# Reading a minibinder interface on a GNAT acetyltransferase

A tryptophan sits on one helix of the target site, its broad indole ring set among hydrophobic and acidic neighbors. Strands and loops bearing lysines, arginines and tyrosines supply much of the remaining surface. The target is an acetyltransferase (GNAT) family protein from Staphylococcaceae, and the binder is a helical minibinder of 89 residues.

Target sequence: MEFVNINLNFHKDIVIKFRKDSFKESFGHSKDLNEDEYILWLEEKVQEFPDGFLLLKKENEYIGQIELTIKKYKNRIVGYINLYYLTKPYRGKGYAEEMHTYALSYFENNGLEEYHLRVSPTNRRAIKFYQKNGLEKINEEHEGKVIRMRGYL

Starting binder sequence: MSEEELLKELAKKIKKLSEEFIKSGKDNIESRRALRKAVVEAYKEVYKDKFDHYPDVLWEVAIYLGKNGKEEIKKLLISFVFPSLGAAQ

Folding the sequences together gives this model.
Amino acid sequence: MEFVNINLNFHKDIVIKFRKDSFKESFGHSKDLNEDEYILWLEEKVQEFPDGFLLLKKENEYIGQIELTIKKYKNRIVGYINLYYLTKPYRGKGYAEEMHTYALSYFENNGLEEYHLRVSPTNRRAIKFYQKNGLEKINEEHEGKVIRMRGYL
Amino acid sequence: MSEEELLKELAKKIKKLSEEFIKSGKDNIESRRALRKAVVEAYKEVYKDKFDHYPDVLWEVAIYLGKNGKEEIKKLLISFVFPSLGAAQ
């Protein structure tokens, strides 16, 4: 299994597919996802954080995607996990742990001390995974639609 | 200015930009690129980019405008925010 930097000249279709699938799983539909807005956002982020925007590849098949940024939050600079995504056949097989190991190394190499993510409060599997990895809930946002979790490096 | 006054000032600027976009009848990647840039510039002008997280503020503007009868604008602005909301995997 390898991590491949996202290149929008080659990977546009697959990142749209994965983001649509991730959105559908989170909200039950993909009607509100605008593909053009996602690509515009991704153009900026791939340029800004090239080593944080990756596809997971196994035996010539793309099986997942990572999106990592560095953001300001309440006058601190924090790492931010925007997306962890795996296709269904590759869930529950240790690849989420490999993604998280990569993310921690990325944030550590950038001199960060903490990192955040947002997750639906109903996504019990993801929350258990993050708690197991030492993240804790620190806030509710968007009228309780998501929780913000924090980990330390 | 209070946070409520900042939000209303930003909402006023963004409403005008969004109405012009909708009225143009052009919704493609280039017109969205231009609108996205203008919205970010309006945010920076009002908030000075010092105290709040841009996607959270834009979400609040969308909610505010939707409550004030601008549902089409609300949907447009939410489409800007969703890429940055993070994964629920």

Every structure and binding outcome here is computed, and none is measured. Each variant makes one change to the parent sequence, meaning the best-ranked design up to that point, and is compared with it. Changes always refer to binder residues. The starting design has no reliable predicted placement on the target.

## Variant 1: R33Y

Binding is modelled for R33Y, and the change hurts it. On binder helix 2, a flexible, positively charged arginine gives way to a neutral aromatic ring. Neither version settles into a trustworthy position on the target, so there are no contacts to explain the difference. The starting design remains the parent sequence.

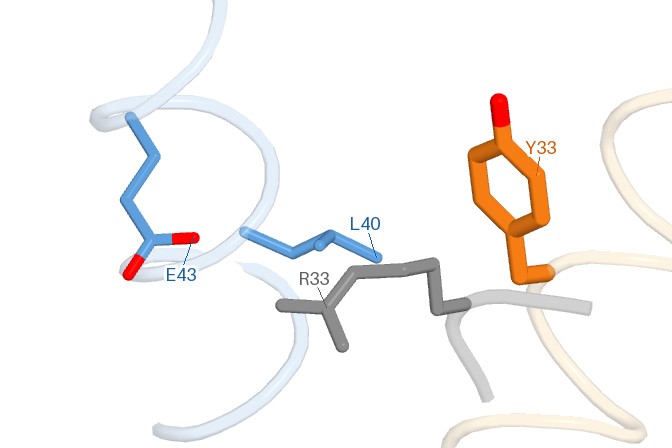
R33Y is shown with target L40 and E43, with the old side chain in gray, the new one in orange and target residues in blue. Dashes in these pictures mark polar contacts in a single prediction; only those that persist from model to model count as bonds in the text.

## Variant 2: F80M

The computed verdict on F80M is a large gain. With phenylalanine at this position on helix 4, the binder cannot be placed reliably. With methionine it can, and M80 rests against target E37.

Methionine is still hydrophobic, but it is slimmer and more flexible than phenylalanine, so it may fit where a rigid ring obstructs docking. That is an inference, since the contact with target E37 hardly explains so large an effect by itself. F80M enters the parent sequence.

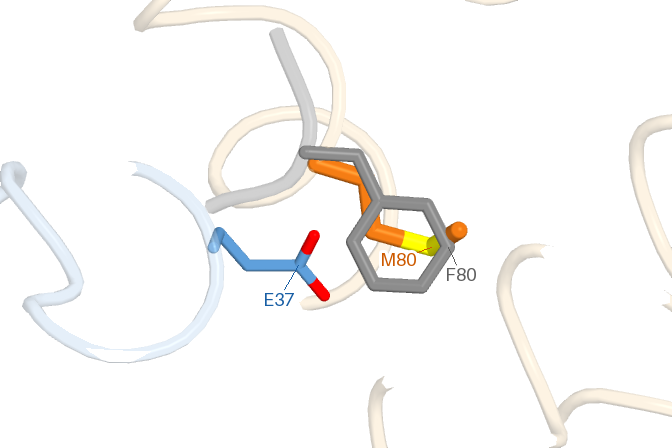
F80M is shown beside target E37.

## Variant 3: D52V

Against the parent sequence, the D52V variant is predicted to be about as good a binder. In a binder loop, D52 lies against target K72, whereas valine finds no lasting partner. Next door, binder F51 picks up contacts with target K72, N75 and R76. At the far end of the chain, binder Q89 loses a hydrogen bond to target S26 and its packing against target Y84. These gains and losses may roughly cancel, and the change is not carried forward.

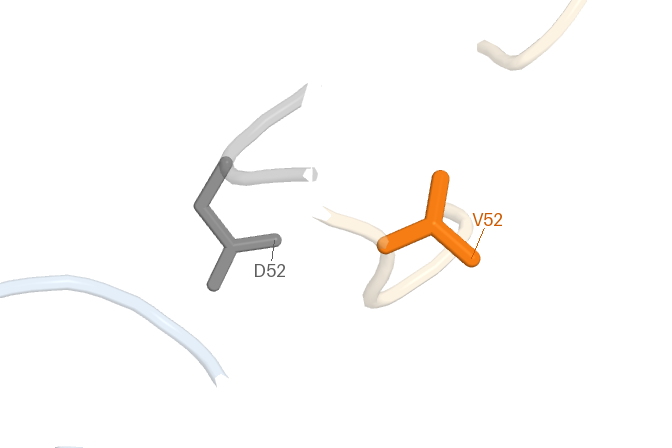
D52V is shown with the old binder laid onto the new pose, and no target residue lies close enough to be drawn.

## Variant 4: H53D

When H53D is made, the binder's predicted affinity climbs. The loop histidine only grazes target K72, Y73 and K74. Aspartate settles against target K71 and forms a salt bridge with it.

A negative side chain suits this lysine-rich stretch, and the new charge pair plausibly outweighs the loss of a hydrogen bond from binder Q89 to the backbone of target S22. H53D joins F80M in the parent sequence.

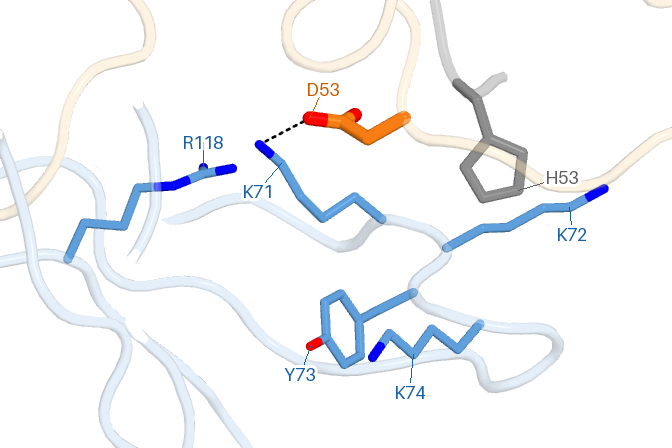
H53D is shown with target K71, K72, Y73, K74 and R118.

## Variant 5: P83F

P83F weakens predicted binding. On binder helix 4, P83 nestles against target E37, Y38 and W41, while its backbone hydrogen-bonds to target R19 and N82. Phenylalanine keeps that packing and extends it to target R19 and L33. However, the hydrogen bond to target R19 disappears, as does the backbone pairing of binder A87 with target N82.

The larger ring probably buys its extra surface by displacing a backbone that proline holds in a useful shape. The parent sequence keeps P83.

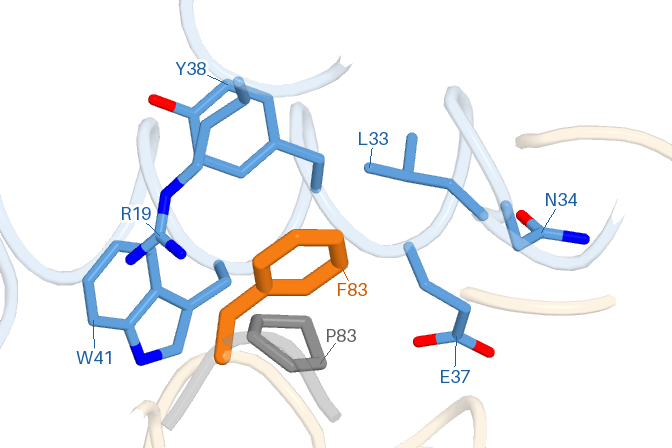
P83F is shown among target R19, L33, N34, E37, Y38 and W41.

## Variant 6: Q89F

For this binder, Q89F is expected to hinder binding. Q89, the last residue of the chain, forms a backbone-to-backbone hydrogen bond with target Y84 and lies against target Y84 and Y85. Phenylalanine instead reaches a largely hydrophobic group made of target Y84, A96, M99, A126, F129 and Y130.

That looks like a good chemical match, but the backbone pairing is gone, and binder P83 also loses its hydrogen bond to target N82. As with P83F, added packing seems not to repay lost backbone bonds. Q89 stays.

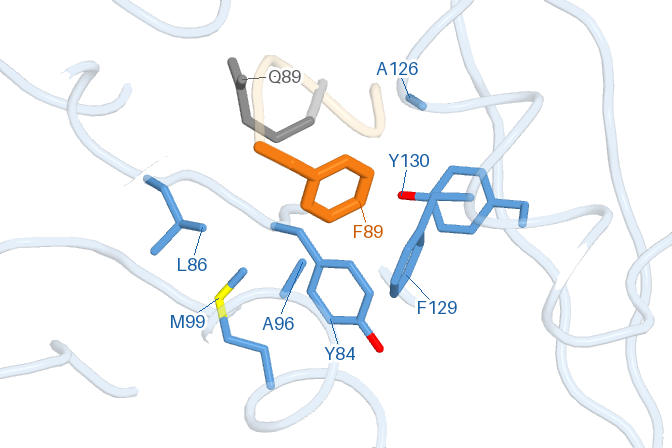
Q89F is shown with target Y84, L86, A96, M99, A126, F129 and Y130.

## Variant 7: L85S

Modelling of L85S indicates that it hurts binding. L85, on binder helix 4, leans on target H142 and makes a backbone hydrogen bond to target R19. The small, polar serine does neither and only skims target residues such as N82, R118 and V119.

Other contacts shift too. Binder F82 trades target F23 for Y38, binder P83 gains target F23 but loses its links to R19 and E37, and binder R36 gains target L40. Leucine's bulk may help keep this segment seated, and the parent sequence retains it.

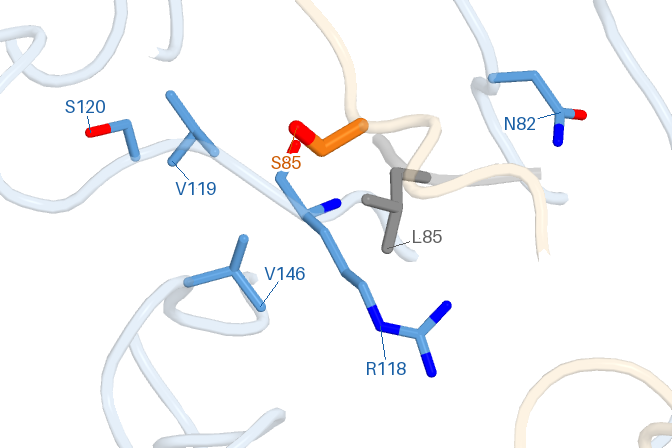
L85S is shown near target N82, R118, V119, S120 and V146, with the old binder laid onto the new pose.

## Variant 8: F51T

For F51T, the computed verdict is neutral. In this parent sequence, the loop residue F51 rests against target K72. The smaller threonine has no consistent contact with the target, and binder I63 also parts from target E143. These contacts apparently contribute little with the loop arranged as it is here. With no predicted advantage for threonine, F51 stays.

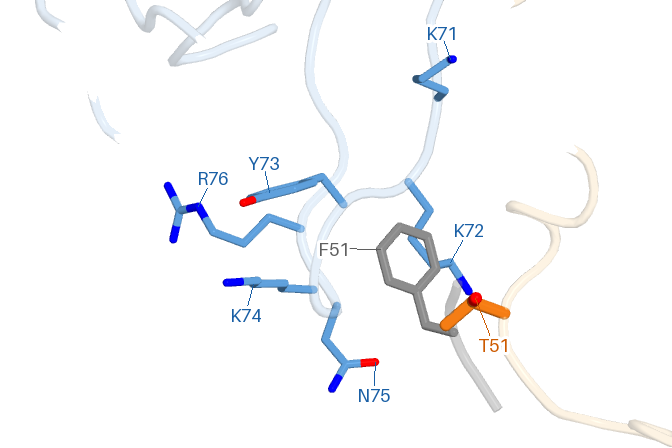
F51T is shown alongside the target stretch from K71 to R76.

## Variant 9: M80R

Compared with the parent sequence, M80R is predicted to give a far weaker binder. Methionine lies against target E37, but with arginine the binder no longer has a dependable placement at all.

Putting a positive charge near a glutamate can look attractive, yet a salt bridge needs the right geometry, and burying a charged group costs it its water. Taken together, phenylalanine, methionine and arginine suggest that this position favors a flexible, uncharged side chain of moderate size. M80 is retained.

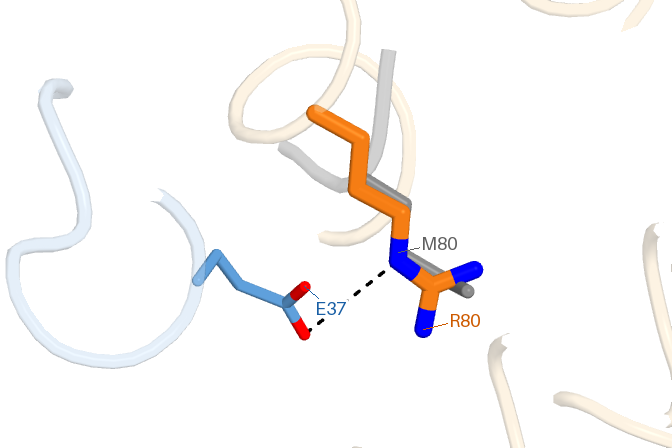
M80R is shown beside target E37.

## Variant 10: D52V alongside H53D

With D52V made in the current parent sequence, modelled affinity rises. Here D52 has no stable target partner, and valine only brushes target K72, so direct contact explains little. Elsewhere, binder F51 gains target R76, binder D53 gains target K72 and binder R32 gains target N34, while binder P83 loses target E37.

The same change is neutral in variant 3, and the two backgrounds differ only by H53D. Once D53 supplies a negative charge, replacing the adjacent aspartate may let the loop lie more favorably against the target. D52V is carried forward with F80M and H53D.

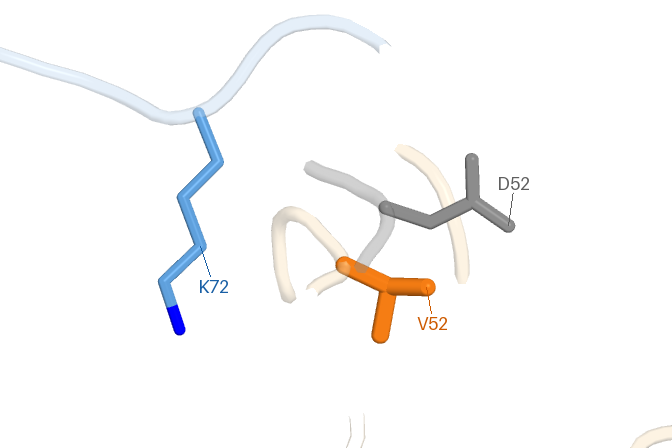
D52V is shown beside target K72.

## Variant 11: L85G

L85G greatly weakens predicted binding. In this parent sequence, L85 touches target H142 and its backbone hydrogen-bonds to target Y80. Glycine loses both interactions, leaving only glancing contact with target N82 and R118, and binder R32 lets go of target N34.

Both serine and glycine point to a need for bulk here. Glycine also tends to loosen helices, which may add to the cost, although the two changes are made in different parent sequences. L85 stays.

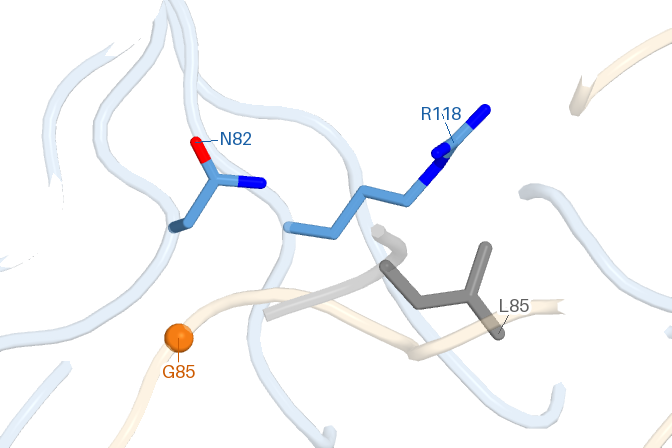
L85G is shown near target N82 and R118, with the old binder laid onto the new pose.

## Variant 12: F51P

In this binder, F51P is predicted to hinder binding severely. F51 now spreads across target K72, K74, N75, R76 and I77, of which proline reaches only N75. Binder D53 also loses target K72, binder P83 loses its hydrogen bond to target N82, and binder S84 comes away from target W41.

An aromatic ring can lie along the hydrocarbon portions of lysine and arginine side chains. Proline removes that ring and restricts the backbone, which may explain why the effects reach helix 4. The change is dropped.

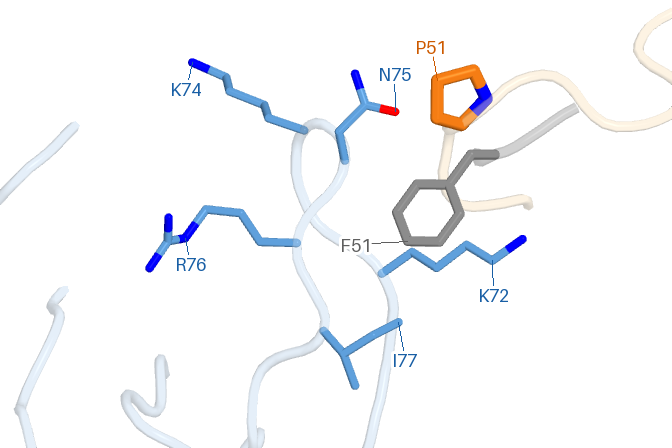
F51P is shown with target K72, K74, N75, R76 and I77.

## Variant 13: R33Y alongside F80M, H53D and D52V

Binding is computed for R33Y in this newer background, where the change hurts it. This time there are contacts to read: R33 lies against target L40 and forms a salt bridge with target E43. Tyrosine keeps the packing but cannot supply the charge.

Binder I29, R32 and F51 lose contact with target I39, N34 and K74, respectively, although binder P83 regains target E37. The salt bridge probably helps hold helix 2 against the target helix. R33 is kept.

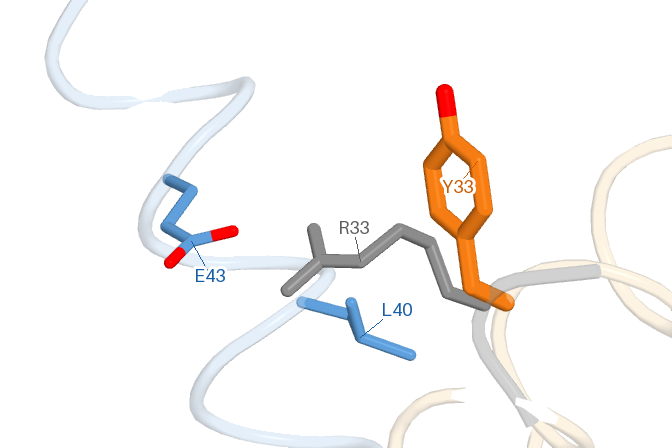
R33Y is shown with target L40 and E43.

## Variant 14: F51V

The predicted verdict on F51V is a loss. Valine still touches target K72 and N75 but falls short of K74, R76 and I77. Binder D53 loses target K72, and binder R32 loses target N34.

Hydrophobic character alone seems insufficient without the ring's reach. The neutral result for F51T fits this reading, because it comes before D52V is adopted, when the ring has much less contact to lose. The parent sequence keeps F51.

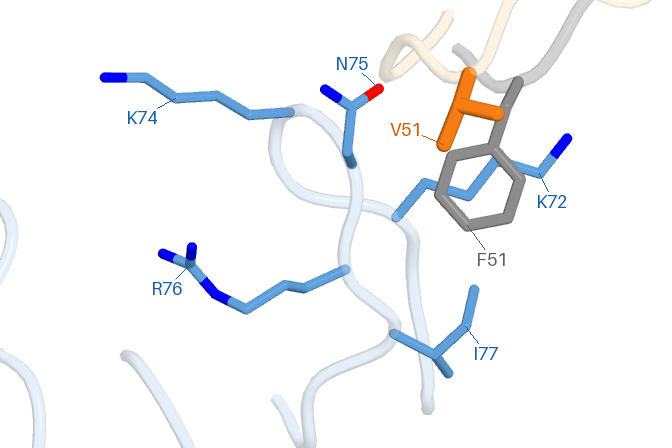
F51V is shown with target K72, K74, N75, R76 and I77.

## Variant 15: G86Q

Next to the parent sequence, the G86Q variant is expected to be the weaker binder. G86, in the loop after helix 4, makes only faint contact with target R19, Y80 and N82. Glutamine hydrogen-bonds to target R19 and lies against R19 and F23, and binder S84 gains a hydrogen bond to target W41.

In exchange, the backbone hydrogen bonds from binder P83 to target N82 and from binder L85 to target Y80 are lost. Glycine may permit a backbone shape that supports those bonds, so it can matter while touching little. G86 stays.

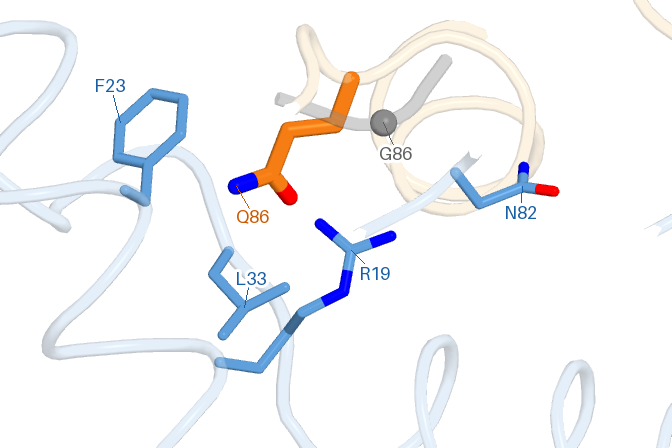
G86Q is shown with target R19, F23, L33 and N82.

## Variant 16: A88I

When A88I is made, predicted affinity is essentially preserved. Alanine in the binder's tail touches target Y130. Isoleucine instead meets target V119 and makes a backbone hydrogen bond to target S26. The tail appears to exchange one set of contacts for another of similar worth, and the parent sequence keeps A88.

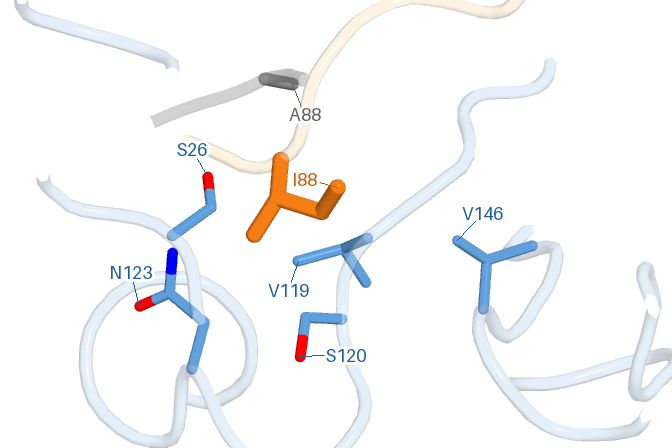
A88I is shown with target S26, V119, S120, N123 and V146, with the old binder laid onto the new pose.

## Variant 17: S84F

S84F sharply weakens modelled binding. On helix 4, S84 fits against target W41, the site's tryptophan, and its backbone hydrogen-bonds to target K71. Phenylalanine gives up both and contacts target F27 instead.

Binder P83 also leaves target W41, while binder F51 and D53 lose target K74 and K72, respectively. A new hydrogen bond from binder W59 to target H142 does not appear to compensate. The ring is probably too large for the space beside the tryptophan, and S84 is retained.

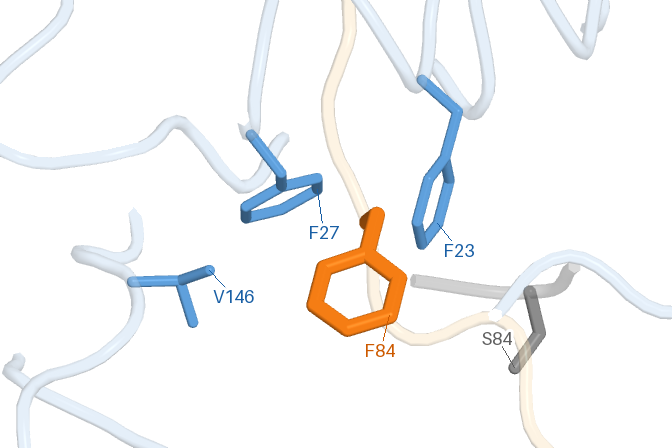
S84F is shown with target F23, F27 and V146, with the old binder laid onto the new pose.

## Variant 18: R33N

For this binder, R33N is predicted to hinder binding greatly. Asparagine still touches target L40, but it is short and neutral, and the salt bridge to target E43 is gone. Binder I29 and R32 also lose target I39 and N34, respectively.

Tyrosine and asparagine both keep the packing, which suggests that arginine's charge and reach are what count. The contacts do not explain why asparagine costs more. The change is not kept.

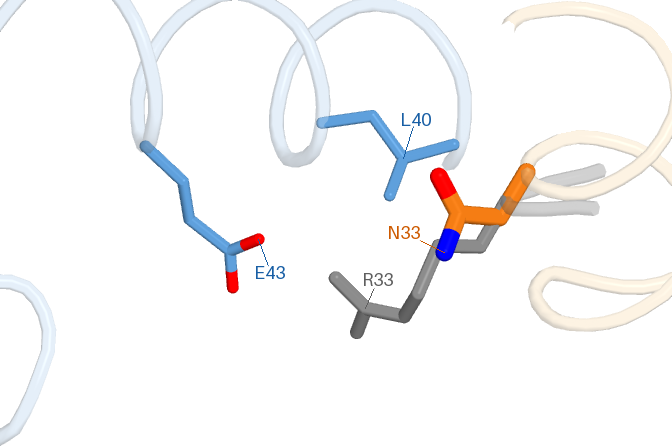
R33N is shown with target L40 and E43.

## The resulting design

The best design overall carries F80M, H53D and D52V. It ranks far above the start in predicted binding, and its interface is modelled with confidence.

Final binder sequence: MSEEELLKELAKKIKKLSEEFIKSGKDNIESRRALRKAVVEAYKEVYKDKFVDYPDVLWEVAIYLGKNGKEEIKKLLISMVFPSLGAAQ

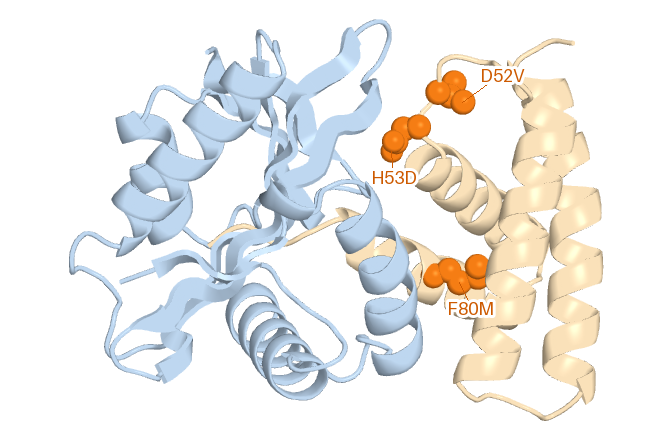
The whole final complex is shown with the target in pale blue, the binder in pale orange and the side chains that differ from the start as orange spheres.

## What this target wants from a binder

The predictions favor a closely fitted helix 4 and tail. Binder position 80 does best with flexible, uncharged methionine, and far worse with phenylalanine or arginine. Compact P83 and S84 suit the surface around target W41, L85 supplies hydrophobic bulk against target H142, and glycine is preferred to glutamine at 86. This segment makes backbone hydrogen bonds to target R19, K71, Y80, N82 and Y84. Binder position 88 accepts either alanine or isoleucine.

On either side, the predictions favor complementary charge. Binder R33 pairs with target E43 on the acidic helix, and binder D53 pairs with target K71 in the basic stretch. With D53 present, valine is preferred at binder position 52, and in that setting position 51 favors the broad ring of phenylalanine. Binder R32, R36 and D56 form further modelled salt bridges, and binder I29, W59 and F82 add packing, though no variant tests these positions.

The predictions argue against removing the charge at binder position 33, shrinking L85, or putting proline or valine at 51 once its ring is engaged. They also disfavor phenylalanine at 83, 84 or 89, where new side-chain contacts come at the expense of backbone hydrogen bonds to the target.